Substitutions at the interface between a minibinder and a GxxExxY protein

The starting design was a 92-residue minibinder that lay against its target, a GxxExxY protein, with a short strand paired to one of the target's strands and its helices spread over the neighbouring surface. All structures and effects described here came from computational prediction and assessment of the interface, and none was measured.

Target sequence: MDSTSRSYEPIPEKVEKTASLVIDAAYAVHTGRGPGLLESVYEGLSYELMKKGAIVECQVMLPIFYDNIRLKSSLRIDLLVNQCLIVIKSIEAILPVHVAQVLTYLKLSGCRLALLINFNTTSLNNGVKRIIL

Starting binder sequence: EINFDFDSNEYYIDPGAFSPKTRKIFIKAVAKQLGISEEELISKVINDAKKNLSPEQFEIIERKLKEPEAGAFIFLLLLGDWITENVIKKLQ

A model of the two together, with the target as the first chain:
């Protein structure tokens, strides 16, 4: 296996455990809901994560600075749980623009792991992307 | 041509993700998705940033945009913000 194409350090075990909890919570929300507003997905996912003992930050605003220059307005991270960024979508398909958005979030937050979760799927397995910086 | 496998369930972005190569890959992919030229996309992103900054601040950013590594990093930040406000919200 050519390891030179994937030169990265492993994600810390605590962050991987958090990712597993997030996926479990996402399944609970997906199974317990039919199609609905994206806002209720945020609430459901936060609730399920808090039931599992996680501390959940919602709609985290990250100002965009380069040096001391503030660029555009703040970016909004949907959910943040213990260094795991959670980006929630309800879309037909995950596209390059969505990956670019997550890459920006990772760069600005200093986090190394994001879960991009599309709830508009018949099987949640097909709607989860792991993005590691 | 883009080497990202967008059908993958896992993306490993190597440390060089802030490189001019990565900037070029995302410009190409996003422009293609939106049905506009790469030049038009770059112009839209830069002009939007210009509206948000004082002339003095924009001059600093514009100069940095010419540097290979710093320029790629700044552009990718601007691209992500522009996408959020002008593409993601409009698809809503």
């Amino acid at each position: 296996m050519d390891s030179t194409s994937r030169s990265y350090e492993p994600i810390p075990e605590k962050v991987e455990k958090t990712a597993s909890l997030v996926i479990d919570a996402a399944y609970a929300v997906h199974t317990g809901r039919g199609p609905g507003l994206l806002e209720s997905v945020y609430e459901g996912l936060s609730y399920e994560l808090m039931k599992k003992g996680a501390i959940v930050e919602c709609q985290v605003m990250l100002p965009i600075f380069y040096d001391n220059i503030r660029l555009k307005s703040s970016l909004r991270i949907d959910l943040l749980v213990n260094q795991c960024l959670i980006v929630i979508k309800s879309i037909e398909a995950i596209l390059p623009v969505h990956v670019a958005q997550v890459l920006t979030y990772l760069k600005l937050s200093g986090c190394r792991l994001a879960l991009l979760i599309n709830f508009n799927t018949t099987s949640l397995n097909n709607g989860v992307k792991r993005i590691i910086l | 041509e883009i080497n990202f496998d967008f059908d993958s369930n896992e993306y490993y972005i190597d440390p060089g993700a802030f490189s001019p190569k990565t900037r070029k890959i995302f410009i190409k992919a996003v422009a293609k998705q939106l049905g506009i030229s790469e030049e038009e996309l770059i112009s839209k992103v830069i002009n939007d940033a210009k509206k948000n900054l004082s002339p003095e601040q924009f001059e600093i950013i514009e100069r940095k945009l010419k540097e290979p590594e710093a320029g790629a990093f700044i552009f990718l930040l601007l691209l992500g913000d522009w996408i959020t406000e002008n593409v993601i919200k409009k698809l809503q």

Binder residues N9 to I13 made backbone hydrogen bonds with R130 and I132 of the target strand. Nearby, F26, A29, V30 and Q33 of the binder's first helix covered the target helix that carries P96, V97, A100 and L103. The binder's third and fourth helices met a largely hydrophobic target loop containing I64, Y66, I69 and L71. Each mutant was compared with its parent, the best design at that point.

The binder was first altered by L53Y and L78V, and its predicted grip on the target was loosened. Both leucines had rested against target L71, whereas the mutant could not be placed on the target with confidence. A bulky ring on one side and a shorter side chain on the other may have spoiled the fit around L71, but the two effects could not be separated.

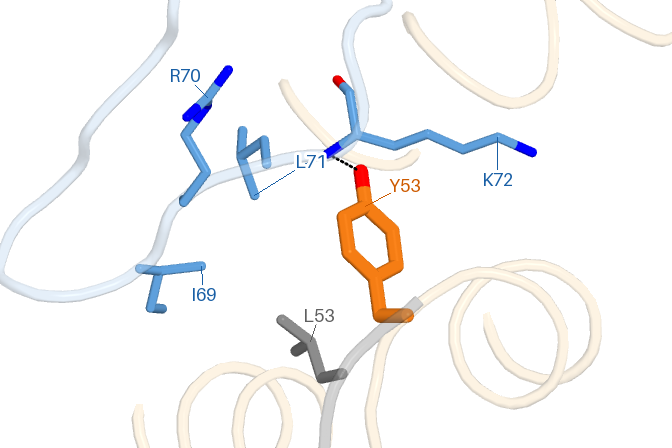
L53Y is shown with target I69, R70, L71 and K72, with the old side chain in gray, the new one in orange and the target residues in blue. Each close-up shows one of several predicted models, with close polar atoms joined by dashes; the description keeps to bonds found in a majority of the models.

For N9K, binding was expected to hold about level, and the parent was retained. Asparagine and lysine made the same hydrogen bond from their backbone to that of target R130. A main-chain bond needs no particular side chain, which probably explains the tolerance.

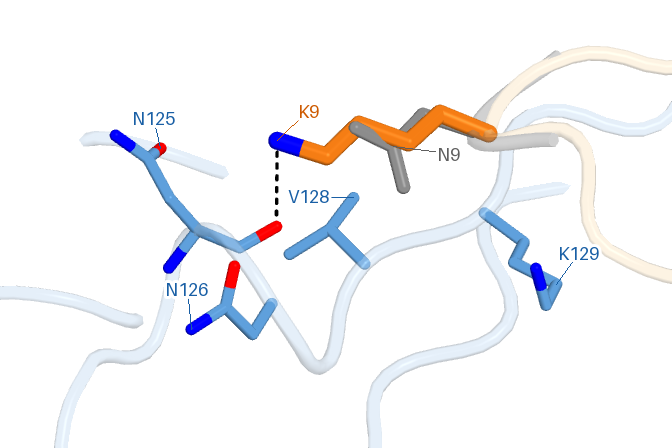
N9K is shown with target N125, N126, V128 and K129.

The K64M mutant lost predicted affinity. In the parent, K64 of the third helix lay against target Y66, but the mutant had no reliable placement. Methionine can also lie against an aromatic ring, so that contact alone did not explain the loss.

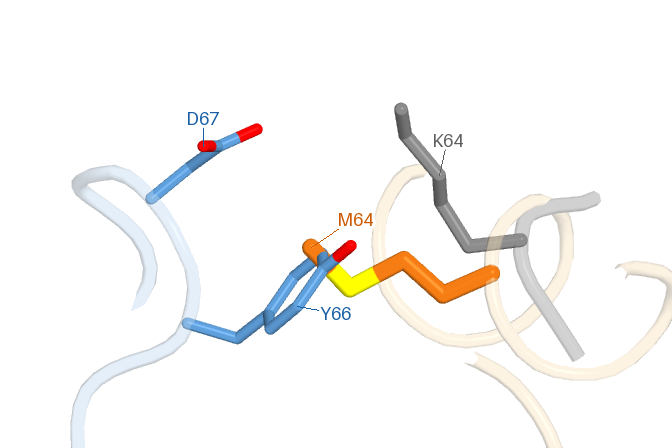
K64M is shown laid onto the parent's pose, with target Y66 and D67.

Under S8D and F18W together, the modelled interface became neither clearly stronger nor weaker, and the pair was not kept. Binder D8 preserved the backbone hydrogen bond to target K129. The larger ring of W18 touched target L103 as well as K107, and binder D81 gained a hydrogen bond to the backbone of target K72. Either these additions mattered little or the substitutions offset each other.

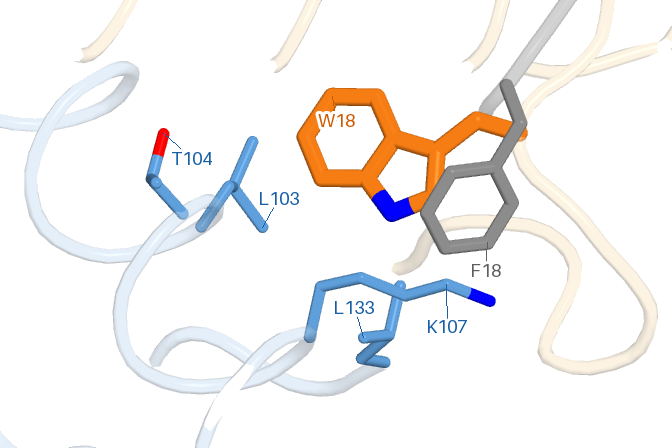
F18W is shown with target L103, T104, K107 and L133.

According to the prediction, F26L likely had little effect on binding, and the parent stood. The phenylalanine had covered target V99, A100 and L103, while leucine only grazed A100 and L103. New contacts from binder F6 to target L95 and from binder T84 to target L75 may have compensated for the smaller side chain.

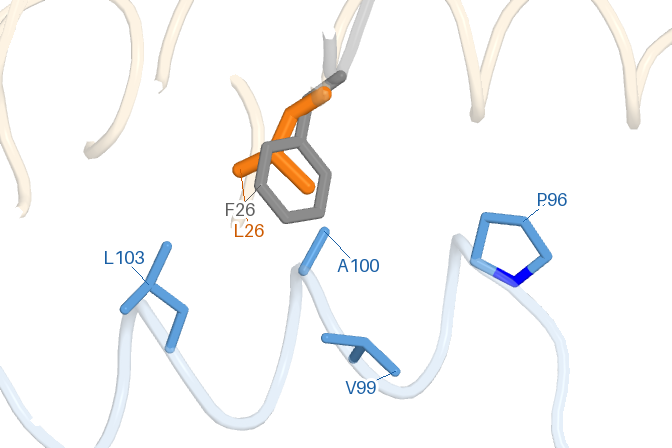
F26L is shown with target P96, V99, A100 and L103.

When the binder was altered by Q57V, its computed grip slackened. Q57, in the third helix, had leaned on target I69, and the mutant's position on the target was uncertain. Valine branches close to the backbone and is a poor helix former, which may have outweighed any benefit of placing a nonpolar group beside isoleucine.

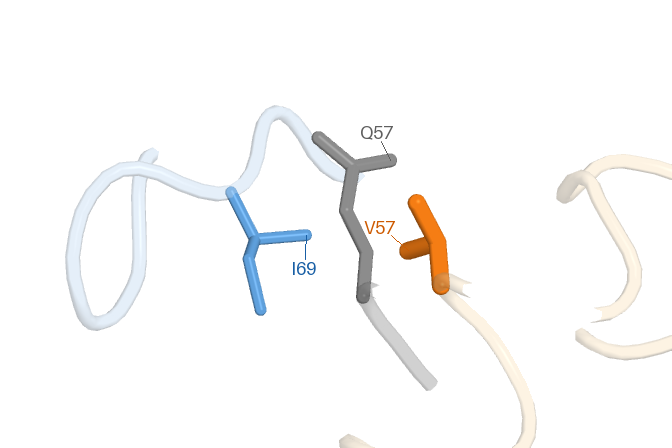
Q57V is shown with target I69.

For Q33L with L77T, binding was expected to fall. Binder Q33 had touched target L95 and V97 and hydrogen-bonded to the V97 backbone, while binder L77 had sat against target I64 and L108. No dependable arrangement emerged for the mutant. A leucine side chain cannot form that hydrogen bond, and threonine offers less nonpolar surface than leucine, so either substitution could have been responsible.

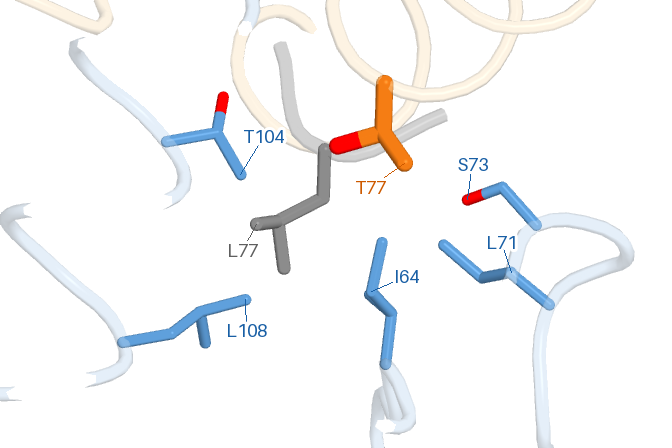
L77T is shown with target I64, L71, S73, T104 and L108.

The D14G mutant gained greatly in predicted affinity and became the parent. D14, in the loop after the binder's strand, had made no steady contact with the target, whereas G14 formed a main-chain hydrogen bond with the backbone of target I132. Glycine can adopt backbone angles that other residues resist, and it plausibly let the strand pairing extend. Nearby packing also shifted: binder F4 replaced F6 on target P96, F6 reached target I94, and binder I13 replaced Y11 on target I131.

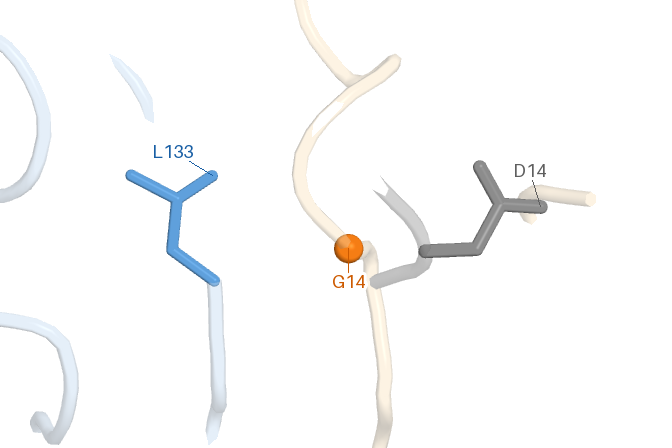
D14G is shown with target L133.

Under S8E, the modelled interface became weaker. The backbone hydrogen bond to target K129 survived, but binder F4 left target P96, binder F6 moved from target I94 back to P96, and binder Y11 regained target I131. These shifts did not clearly account for the loss. Like the earlier aspartate, glutamate formed no salt bridge with the nearby target lysine.

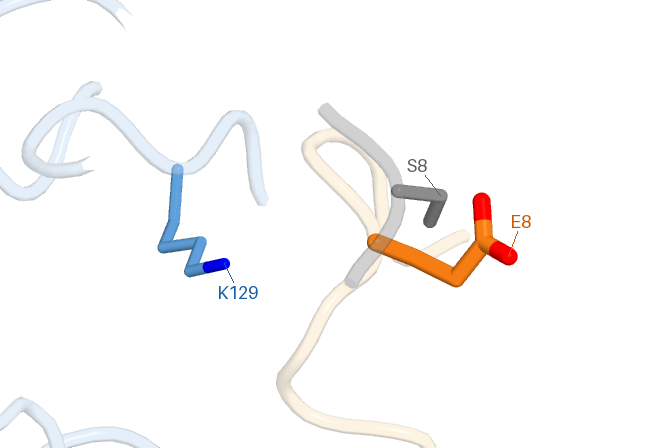
S8E is shown with target K129.

The prediction indicated that V30I and D81E together likely enhanced binding, and both were carried forward. I30 touched target P96 and V97, just as valine had. In the fourth helix, D81 had contacted target I64, K72 and L75, forming a salt bridge with K72. E81 instead lay against target I64, L71 and S73, with hydrogen bonds to the S73 side chain and to the backbone of K72 and S73. Glutamate's extra methylene seemed to improve its reach into this loop, although this mutant alone could not apportion the credit.

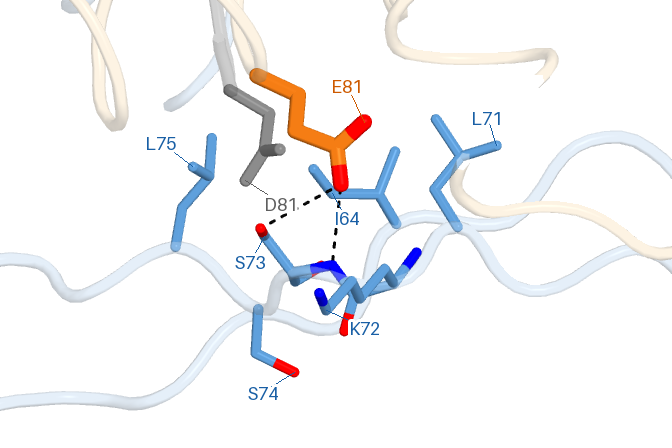
D81E is shown with target I64, L71, K72, S73, S74 and L75.

The binder was next altered by E81L, which loosened its predicted grip. Leucine made nonpolar contact with target I64, L71 and L75 but gave up the hydrogen bonds to the loop. Binder I13, L78 and I83 also lost touch with target L133, L71 and A100, respectively, although binder K64 gained a salt bridge with target D67. Despite its hydrophobic neighbours, position 81 appeared to need a polar tip.

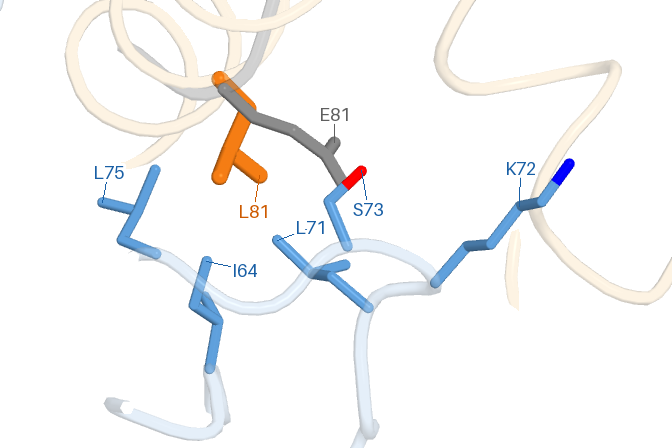
E81L is shown with target I64, L71, K72, S73 and L75.

For F26G with Q57Y, binding was expected to fall steeply. The parent set F26 against target V99, A100 and L103 and Q57 against target I69, and the mutant could not be positioned reliably. Unlike the leucine tolerated earlier, glycine removes the side chain at position 26 altogether and tends to destabilize a helix. This was a plausible cause, but the bulky tyrosine may also have contributed.

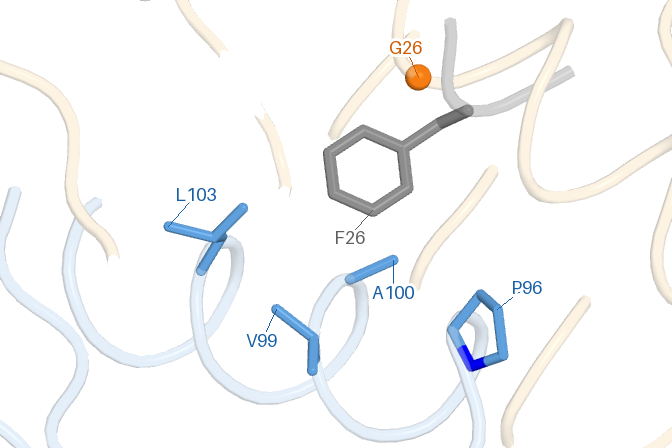
F26G is shown with target P96, V99, A100 and L103.

The Q57D mutant roughly kept its predicted affinity and was not adopted. Aspartate rested on target I69 as glutamine had. Since aspartate is also a modest helix former, the earlier result with valine may have owed more to branching or lost polarity than to helix preference alone, though the parents differed.

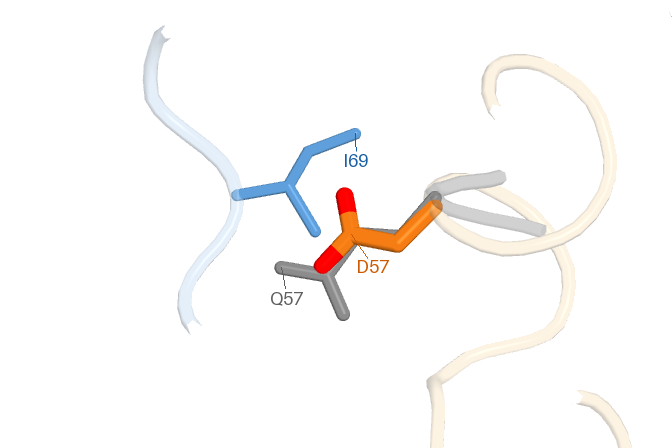
Q57D is shown with target I69.

Under I13F, the modelled interface became stronger, and this mutant became the parent. Isoleucine had touched target L103 and L133, whereas phenylalanine touched V99, L103 and I131 and preserved the backbone hydrogen bond with target I132. The larger ring probably filled the hydrophobic space between the target's helix and strand more completely, without disturbing the strand pairing.

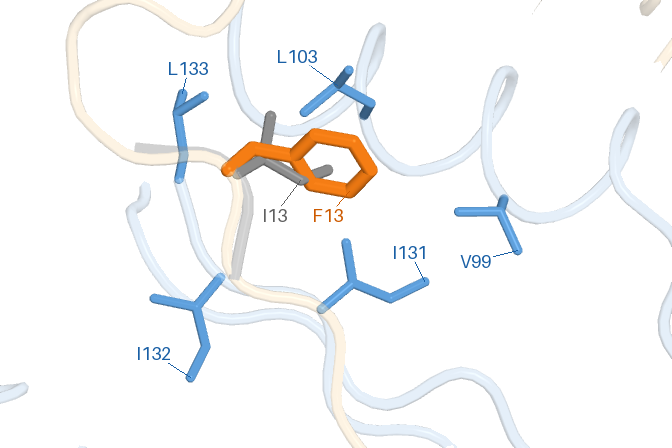
I13F is shown with target V99, L103, I131, I132 and L133.

Judging from the prediction, I83A likely diminished binding. I83, in the fourth helix, had spanned target V97, A100 and Q101, but alanine reached only V97. Binder Q33 also lost its packing and hydrogen bond with target V97, and binder D7 lost its backbone hydrogen bond to target K129. New contacts from binder F18 and F73 to target T104, and from binder F26 to target P96, did not make up the difference. Isoleucine's bulk may therefore have helped seat neighbouring parts of the binder as well as covering the target helix.

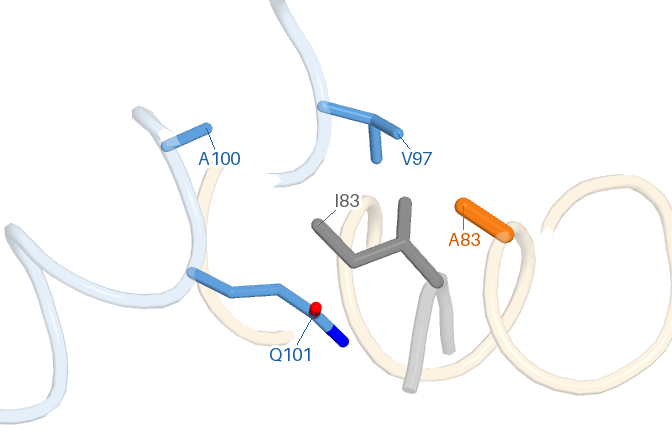
I83A is shown with target V97, A100 and Q101.

Altering the binder by E81D, a return to the starting residue, weakened its computed grip. Aspartate kept the contact with target L71 and the hydrogen bond to the S73 side chain, but lost the bond to the S73 backbone and the packing against I64 and S73. Because the charge was unchanged, length appeared to be what mattered. With binder I30 still in place, this reversal also supported a contribution from D81E to the earlier paired gain.

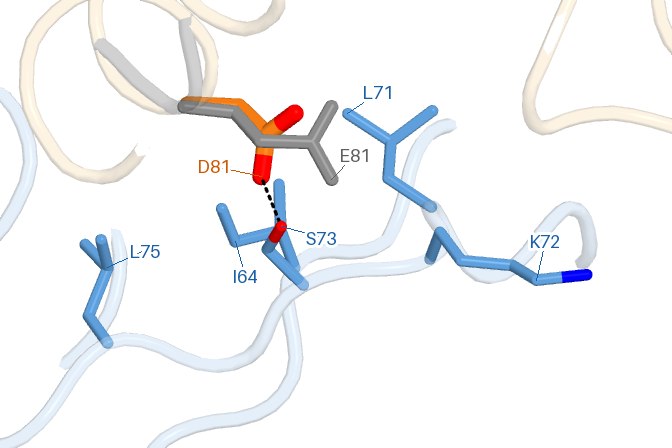
E81D is shown with target I64, L71, K72, S73 and L75.

For I60E with K64E, binding was expected to decline. E60 still touched target I69, and E64 lay against target Y66 and hydrogen-bonded to it, where lysine had only brushed it in this parent. Both new carboxylates, however, sat close to target D67. Repulsion between like charges probably outweighed the added hydrogen bond, although neither substitution was tested alone.

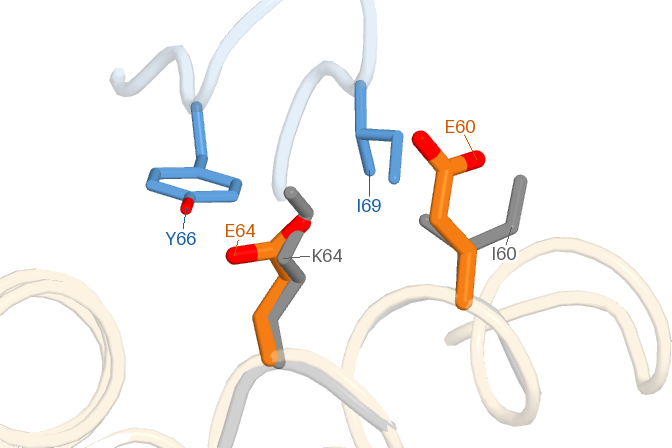
I60E and K64E are shown with target Y66 and I69.

The best design overall carried I13F, D14G, V30I and D81E. Its predicted binding was far better than that of the starting design, and its interface was modelled with confidence.

Final binder sequence: EINFDFDSNEYYFGPGAFSPKTRKIFIKAIAKQLGISEEELISKVINDAKKNLSPEQFEIIERKLKEPEAGAFIFLLLLGEWITENVIKKLQ

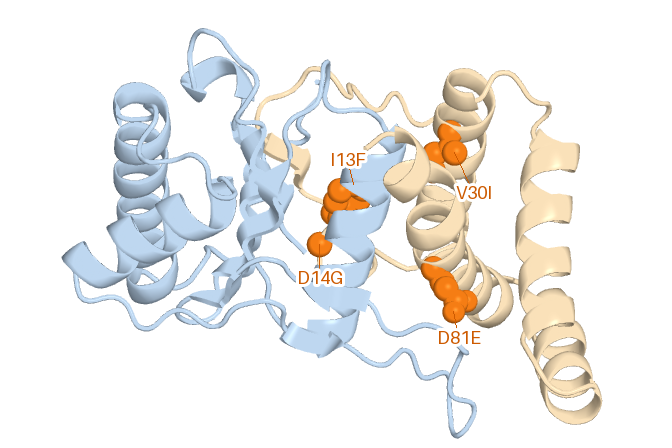
The whole final complex is shown with the target in pale blue, the binder in pale orange and the side chains that differ from the start as orange spheres.

Taken together, the predictions favored a binder that paired its backbone with the target strand at R130 and I132, with an aromatic residue at binder position 13 bridging to the target helix. Glycine at position 14 gave the largest improvement, although its own hydrogen bond was not evident in the final complex, so backbone freedom or removal of the aspartate may have been the lasting benefit. Over the target helix from P96 to L103, the favored design placed substantial hydrophobic side chains at binder positions 26, 30 and 83, with Q33 bonding to the target backbone. Against the target loop, it kept leucines at binder positions 53, 77 and 78, a polar residue at 57 and lysine at 64. Position 81 did best with glutamate, which combined length with hydrogen bonding to target S73.

The predictions disfavored alanine at binder position 83, aspartate or leucine at 81, valine at 57, methionine at 64 and glutamate at 8. On the less direct evidence of paired substitutions, they also weighed against removing the side chain at position 26, disturbing Q33 or the leucines facing the target loop, and placing acidic residues beside target D67.